# Reading a nanobody interface on a molybdenum cofactor assembly chaperone

The target is a bacterial nitrate reductase molybdenum cofactor assembly chaperone. The site is a mostly helical surface where charged side chains, many of them acidic, surround a small hydrophobic patch. The binder is a nanobody of 124 residues.

Target sequence: MSMQQSYHALARLFEYPQEREQLLASYDALSSYLRRSGIESRAHLFGEMLENCTLAELQEDYVARFDFNPAAAPYLGHHLYGDNQKKGGYMIQVKQEYGRHDFDAPGDELPDHLGVLLAFLAHLARRGEDGFRREFIEKLVLPGINKLLGSSIERDPSPWLTLVEAAELLCSADCREEATC

Starting nanobody: DVQLVESGGGLVHPGGSLRLSCAASGRTSITSRTGWFRQAPGKDREFVAAIGRFSGKTYYADSVQGRFTISRDNDKNSVYLQMNSLKPEDTAVYYCAAGVNVRNTDAEGEYDYWGRGTQVTVSS

The predicted pose of the binder on its target:
Amino acid sequence: MSMQQSYHALARLFEYPQEREQLLASYDALSSYLRRSGIESRAHLFGEMLENCTLAELQEDYVARFDFNPAAAPYLGHHLYGDNQKKGGYMIQVKQEYGRHDFDAPGDELPDHLGVLLAFLAHLARRGEDGFRREFIEKLVLPGINKLLGSSIERDPSPWLTLVEAAELLCSADCREEATC
Amino acid sequence: DVQLVESGGGLVHPGGSLRLSCAASGRTSITSRTGWFRQAPGKDREFVAAIGRFSGKTYYADSVQGRFTISRDNDKNSVYLQMNSLKPEDTAVYYCAAGVNVRNTDAEGEYDYWGRGTQVTVSS
């Protein structure tokens, strides 16, 4: 299990769930990577939800936590800047980096959606652009993830939000590898 | 589809131990729980133990609690049942079962895929 595959799997888990089998496969890939890498997370709570819930129930919980809860909505520009004019600049910068690196973002989603950002990280890992990937994480991804965690994780019991924690841990581990070389 | 193959059955004396294995192959990504059921001659199939694929949470029938231990090796897609302190009443065909969405862990109707079974005989 590679870092590219773990970013891809986590990106898929932030998409609206359309097939239960895809959720199980994506979670299995993520949890295997976290275990082998010695990364301890609360994502096992998400695994318990997958074991015990139907697709319809997973879809309902996704909507309640990500679509109807502004504190947990997975749009990093919002958590960083709210309605500040700097949000527009952030969105433009992220979209420009997608273009510069030949990344075809999913057509219907905003560029600052955490799932889209994680898919971009998977894309950069696949292309071997490790230095840029870690800089992008440090400057444009982790600060937003930390704001999202600060606004939601301690007060919301939803297992979906443990995936935000997993994203932070994965991104932090990625950056630490470069720092120690 | 998912295919389940049991192994490790046999004849043991009372108080002995056996370790059953269940190897899963095929579309194993669709299942979320794997467990063991057993059927003695002339009796209904009964729940023995189960384990959650991701959580590792274990479930046991009262009759085996403390004597049997279920475990899972995710890398090998295998589930194991360590059976200690075996009694004559544990004599049965043991079936591995896996379910896509299992809410009532001890209900056999919740499990979608079944192995062919392995015989366990506990006798003097």
């Amino acid at each position: 299990m590679s870092m590219q595959q773990s970013y891809h799997a986590l990106a898929r888990l932030f998409e609206y769930p359309q097939e239960r089998e895809q959720l199980l496969a994506s979670y299995d890939a993520l949890s295997s990577y976290l275990r082998r890498s010695g990364i301890e997370s609360r994502a096992h709570l998400f695994g318990e939800m997958l074991e015990n819930c139907t697709l319809a129930e997973l879809q309902e919980d996704y909507v309640a936590r990500f679509d109807f809860n502004p504190a947990a909505a997975p749009y990093l520009g919002h958590h960083l800047y709210g309605d500040n004019q700097k949000k527009g600049g952030y969105m433009i910068q992220v979209k420009q980096e997608y273009g510069r690196h030949d990344f075809d973002a999913p057509g219907d989603e905003l560029p600052d959606h955490l799932g889209v950002l994680l898919a971009f990280l998977a894309h950069l890992a696949r292309r071997g652009e490790d230095g840029f990937r870690r800089e992008f994480i440090e400057k444009l991804v982790l600060p937003g993830i930390n704001k999202l965690l600060g606004s939601s994780i301690e007060r919301d019991p939803s297992p979906w939000l443990t995936l935000v924690e997993a994203a932070e841990l994965l991104c932090s581990a990625d950056c630490r590898e470069e720092a120690t070389c | 589809d998912v295919q389940l193959v049991e192994s490790g059955g046999g004849l043991v004396h009372p108080g002995g131990s056996l370790r059953l294995s269940c190897a899963a192959s095929g579309r194993t990504s669709i299942t979320s729980r794997t467990g063991w059921f057993r059927q003695a001659p002339g009796k209904d199939r009964e729940f023995v133990a189960a384990i959650g694929r991701f959580s590792g949470k274990t479930y046991y029938a009262d009759s085996v609690q403390g004597r049997f231990t279920i475990s899972r090796d995710n890398d090998k897609n295998s589930v194991y049942l360590q059976m200690n302190s075996l009694k004559p009443e544990d004599t049965a065909v043991y079936y591995c079962a896996a379910g896509v969405n299992v809410r009532n862990t001890d209900a056999e109707g919740e499990y979608d895929y079944w192995g062919r079974g392995t015989q366990v005989t506990v006798s003097s």

Residues are numbered sequentially along each chain, without an antibody numbering scheme. However believable they seem, all structures and binding effects here are computed, and none is measured.

At the start, the binder's CDR1 loop meets target Glu21, Glu51 and Asn52. CDR2 lies against the patch formed by target Leu24, Tyr27, Gly47 and Leu50, while CDR3 reaches target Arg20 and Glu57. In the binder's framework, Asp75 pairs with target Arg36. Each trial alters the working design, meaning the best one so far, and is judged against it.

## Trial 1: S32Y + F54Y

What happens when tyrosine replaces both Ser32 in CDR1 and Phe54 in CDR2?

Prediction: A loss in modelled binding, so neither replacement is kept. Binder Ser32 rests against target Glu51, while Phe54 covers the hydrophobic patch and touches target Asp28 and Glu51. The variant cannot be placed reliably, leaving its contacts unknown. Added bulk at 32 or a buried hydroxyl at 54 could be responsible.

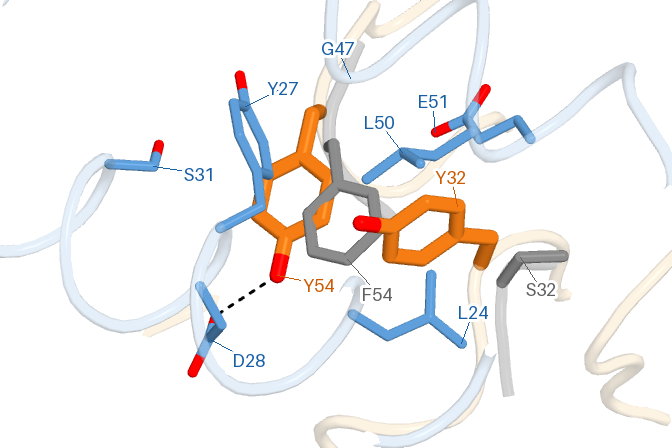
S32Y + F54Y near target Leu24, Tyr27 and Glu51, with old side chains in gray, new ones in orange and target residues in blue. Throughout, dashed lines are the polar contacts of just the one model drawn; a bond that most other predictions lack is treated as absent in the text.

## Trial 2: F54Y + V100T

How does F54Y fare alongside threonine in place of CDR3's Val100?

Prediction: This pair also gives a predicted loss, and the starting design stays. Binder Val100 has a backbone hydrogen bond to target Arg20, which threonine could in principle preserve, but no dependable complex emerges. Suspicion falls on F54Y, common to both losses, although neither trial isolates it.

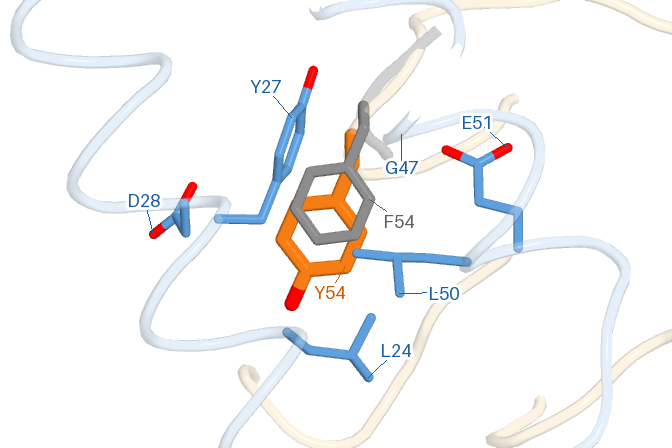
F54Y among target Leu24, Tyr27, Asp28 and Leu50.

## Trial 3: V100T + R103L

What if V100T comes with leucine in place of Arg103, also in CDR3?

Prediction: The result is a predicted gain, and both replacements enter the working design. Binder Thr100 keeps the backbone bond to target Arg20. Leu103 gives up arginine's salt bridge with target Glu57 and leans on target Asn52. Elsewhere, binder Ser29 settles against target Ala25 and Asp28. The new packing may offset the missing charge pair, but the credit cannot be divided between the replacements.

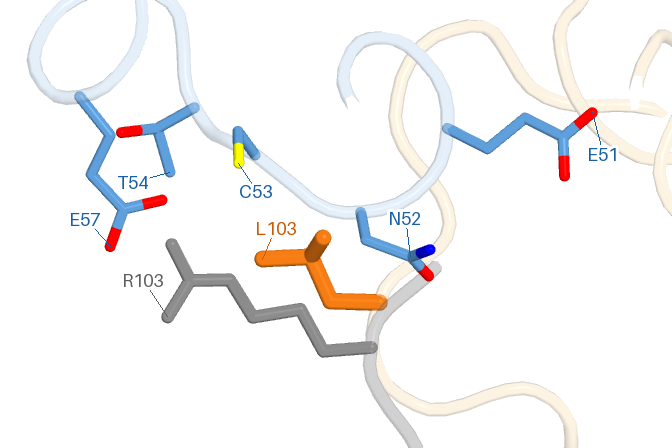
R103L beside target Asn52, Thr54 and Glu57.

## Trial 4: R53P + N101L

What follows from proline at CDR2 position 53 and leucine at CDR3 position 101?

Prediction: A large predicted loss leaves the working design as it is. Binder Arg53 has a salt bridge with target Asp28 and a backbone hydrogen bond to target Glu51, while Asn101 touches and hydrogen-bonds to target Arg20. The variant's placement is uncertain. Proline removes both a charge and a backbone NH and restricts the loop's shape, so it may disturb CDR2.

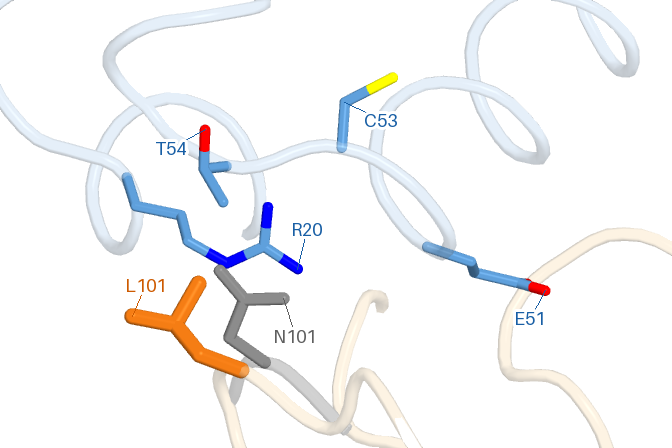
N101L laid onto the earlier design's pose, near target Arg20, Cys53 and Thr54.

## Trial 5: F54L + L103R

How does the binder respond to leucine at 54 and the return of arginine at 103?

Prediction: It makes a predicted gain, and both replacements carry forward. Binder Leu54 keeps most of the ring's contacts, trades target Asp28 for Leu50, and adds a backbone hydrogen bond to target Tyr27. A smaller, branched hydrocarbon may fit this patch more comfortably. Binder Arg103 recovers the salt bridge with target Glu57 and bonds to the backbone of target Asn52.

Elsewhere, binder Lys57 pairs with target Glu48, binder Asn101 bonds to the backbone of target Glu51, and binder Ser29 loses its recent packing. Either replacement, or both, could drive the gain.

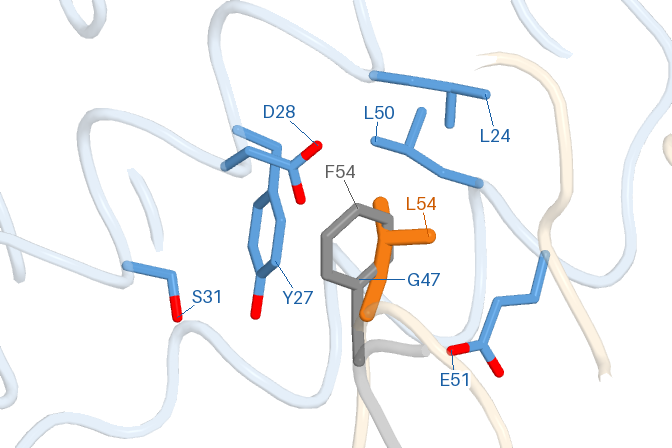
F54L against target Leu24, Tyr27, Gly47 and Leu50.

## Trial 6: R33G + G52I

What happens if CDR1's Arg33 shrinks to glycine while CDR2's Gly52 grows to isoleucine?

Prediction: The predicted loss is large, and the pair is dropped. Binder Arg33 forms a salt bridge with target Glu51 and a hydrogen bond to target Asn52, and glycine has no side chain to offer them. Binder Gly52 only grazes target Glu51, but isoleucine might crowd that space or distort the loop. With no trustworthy bound structure, both explanations remain inferences.

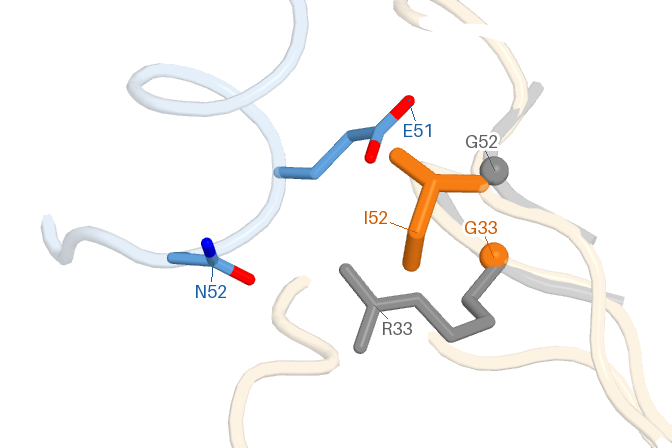
R33G + G52I superimposed on the earlier design's pose, with target Glu51 and Asn52.

## Trial 7: R33K + Y59L

What about lysine at binder position 33, together with leucine for CDR2's Tyr59?

Prediction: Another large predicted loss follows, so nothing is kept. Binder Tyr59 only brushes target Glu48, whereas Arg33 engages target Glu51 and Asn52. The new contacts cannot be established. Lysine retains the charge but lacks arginine's broad hydrogen-bonding group, which may matter here. Losing the tyrosine could also affect the nanobody's own structure.

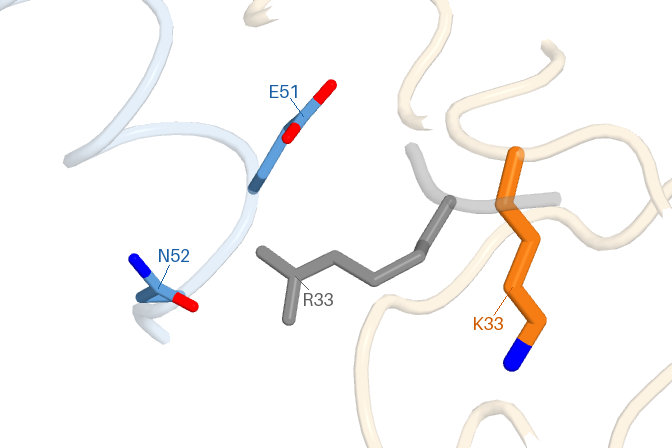
R33K next to target Glu51 and Asn52.

## Trial 8: S32T

What does one added methyl group do at CDR1 position 32?

Prediction: It brings a predicted gain, and Thr32 joins the working design. Serine touches target Glu51, and threonine holds that contact while also reaching target Leu24. As the only replacement, S32T earns the credit. The methyl probably fills a small gap at the edge of the hydrophobic patch, one that may be too tight for the tyrosine of trial 1.

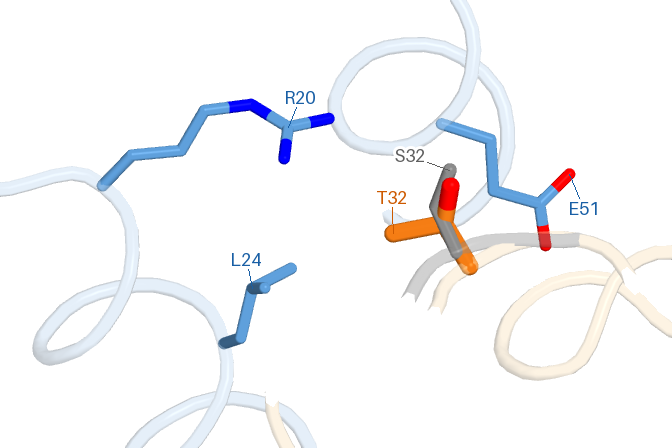
S32T with target Arg20, Leu24 and Glu51.

## Trial 9: R27K + G52S

How do lysine for CDR1's Arg27 and serine for CDR2's Gly52 fare?

Prediction: Together they cause a large predicted loss and are set aside. Binder Lys27 preserves the salt bridge with target Glu21, and Ser52 even adds a hydrogen bond to target Glu51. Binder Asp75, however, loses its salt bridge, which by now is with target Arg35. These contacts do not readily explain so large a drop.

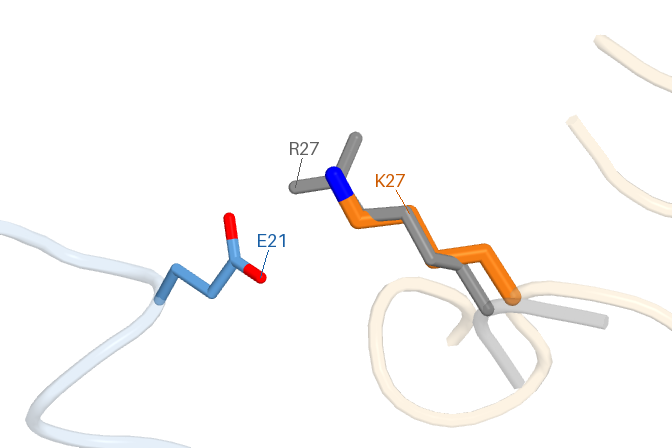
R27K beside target Glu21.

## Trial 10: L54H + S55E

What comes of histidine and glutamate at neighboring CDR2 positions 54 and 55?

Prediction: Modelled binding suffers a large loss, and the working design stands. Binder Leu54 covers the hydrophobic patch, while Ser55 touches target Glu48 and hydrogen-bonds to target Glu51. The variant finds no convincing bound arrangement. Histidine may be too polar for the patch, and glutamate would plausibly be repelled by the nearby acids.

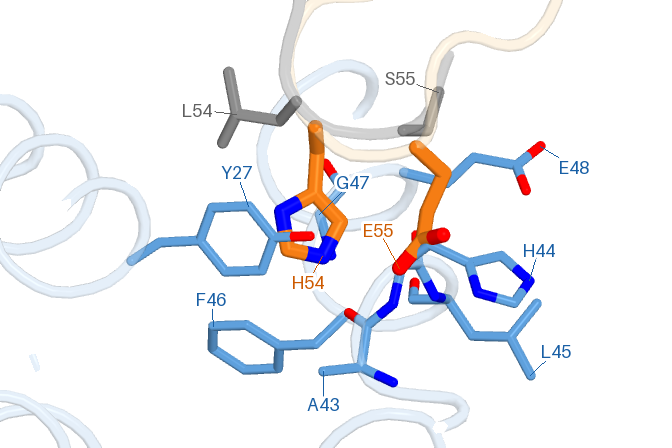
L54H + S55E laid onto the earlier design's pose, near target Tyr27, His44, Gly47 and Glu48.

## Trial 11: S29A + N101L

What happens when N101L is paired with alanine for CDR1's Ser29?

Prediction: A predicted gain puts both into the working design. Binder Ala29, like the serine before it, makes only glancing contact. Binder Asn101 at this stage rests on target Arg20, and leucine extends that packing to target Asn52, Cys53 and Thr54. This broader fit is the likelier source of the gain, though it is not isolated. It also suggests that proline is the main problem in trial 4.

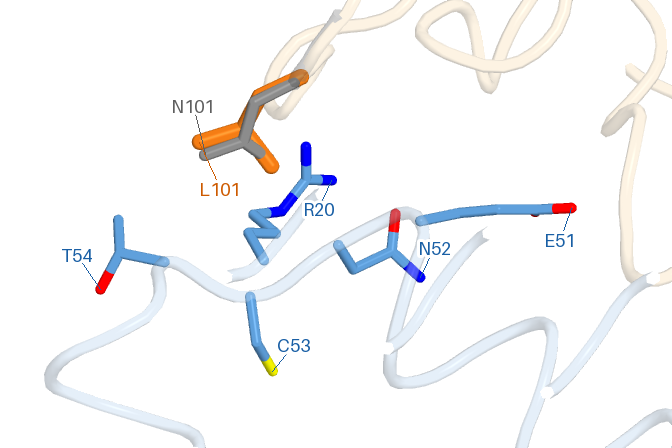
N101L among target Arg20, Asn52, Cys53 and Thr54.

## Trial 12: L54Y + N104I

How does tyrosine at binder position 54 do when CDR3's Asn104 becomes isoleucine?

Prediction: The outcome is a large predicted loss, and neither stays. Binder Tyr54 still lies against target Tyr27 and Gly47, but loses leucine's packing with target Leu24, Leu50 and Glu51 and its backbone bond to Tyr27. Binder Lys57 parts from target Glu48, although binder Ala29 gains contact with target Asp28. Neither residue at 104 touches the target consistently, so a poorly seated tyrosine is the likelier cause.

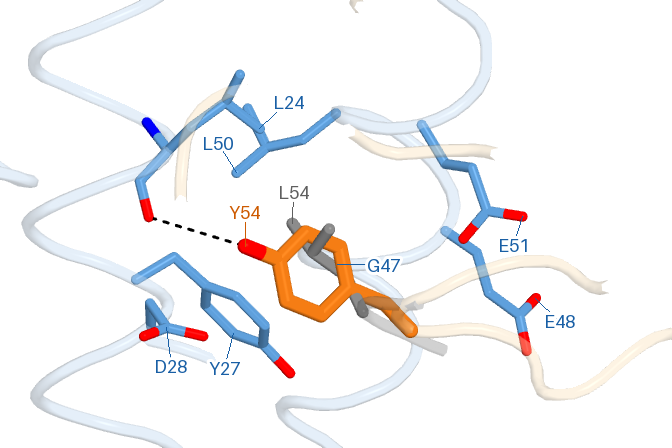
L54Y facing target Leu24, Tyr27, Gly47 and Leu50.

## Trial 13: I30R + R53A

What if the binder gains an arginine at CDR1 position 30 and gives one up at CDR2 position 53?

Prediction: The exchange produces a large predicted loss and is discarded. Binder Arg30 keeps isoleucine's contact with target Glu21 and adds a salt bridge, but binder Arg27 loses its own bridge to that glutamate. Binder Ala53 retains the backbone bond to target Glu51 while forfeiting the charge pair with target Asp28. Binder Asp75 also separates from target Arg35. The new bridge seems merely to displace an existing one while others disappear.

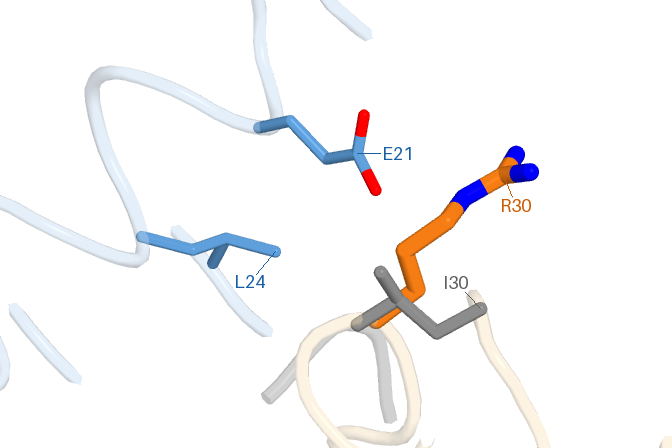
I30R near target Glu21 and Leu24.

## Trial 14: T32N + G52H

What do asparagine at binder position 32 and histidine at 52 bring?

Prediction: They bring a large predicted loss, leaving the working design unchanged. Binder Thr32 fits against target Leu24 and Glu51, and binder Gly52 lies just at the edge of that glutamate. The variant has no reliable placement. Asparagine lacks threonine's methyl group, and histidine may not fit where glycine sits.

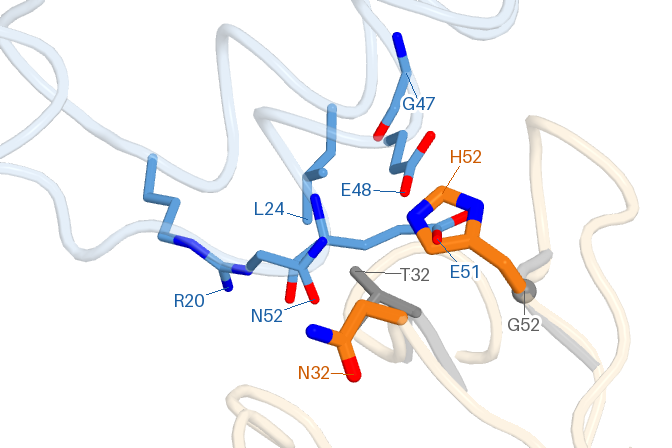
T32N + G52H overlaid on the earlier design's pose, with target Leu24, Glu48 and Glu51.

## Trial 15: G52V + L101F

How does the binder fare with valine at 52 and phenylalanine at 101?

Prediction: It takes a large predicted loss, and neither replacement is adopted. Binder Leu101 spans target Arg20 and Asn52 through Thr54, but the variant is modelled too uncertainly to show whether a ring can do likewise. Every replacement of binder Gly52, even serine, accompanies a large loss. This suggests a need for glycine's size or backbone freedom, although it is never changed alone.

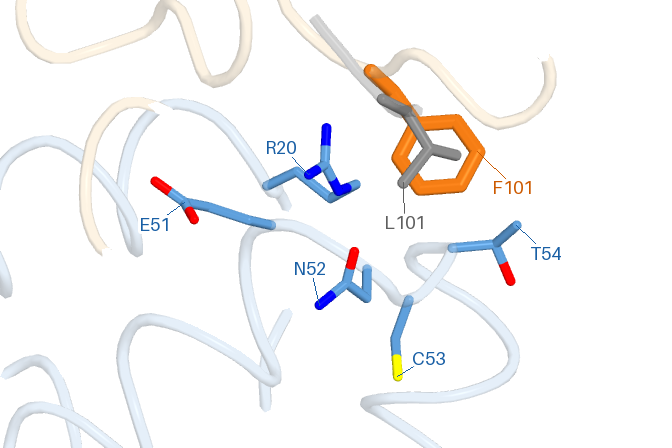
L101F beside target Arg20, Asn52, Cys53 and Thr54.

## The resulting design

The best design overall comes from trial 11. It carries S29A + S32T + F54L + V100T + N101L, with a large predicted gain over the start and a confidently modelled interface.

Final sequence: DVQLVESGGGLVHPGGSLRLSCAASGRTAITTRTGWFRQAPGKDREFVAAIGRLSGKTYYADSVQGRFTISRDNDKNSVYLQMNSLKPEDTAVYYCAAGTLVRNTDAEGEYDYWGRGTQVTVSS

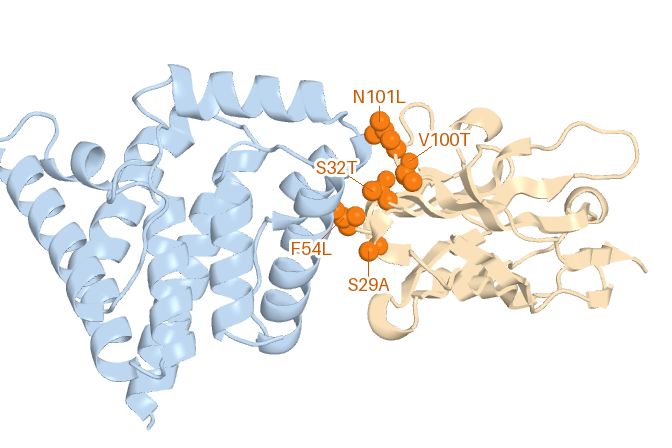
The whole final complex, with the target in pale blue, the binder in pale orange and side chains that differ from the start as orange spheres.

## What this target wants from a binder

The predictions favor compact hydrophobic packing. Binder Leu54 covers target Leu24, Tyr27, Gly47 and Leu50, with binder Thr32 at the edge of that patch. Binder Leu101 spreads over target Arg20 and Asn52 through Thr54, while binder Ile30 rests on target Glu21.

Around this packing, they favor complementary charges. Binder Arg27, Arg33, Arg53, Lys57 and Arg103 pair respectively with target Glu21, Glu51, Asp28, Glu48 and Glu57, and binder Asp75 meets target Arg35. A small hydroxyl side chain at binder position 55 bonds to target Glu51, and binder position 100 holds target Arg20 through a backbone bond.

The cautions are less certain, since every loss involves paired replacements. On the binder, the predictions favor keeping Gly52 and the arginines at 27, 33 and 53. They weigh against tyrosine or histidine at 54, tyrosine or asparagine at 32, and an acid at 55, next to the target's glutamates.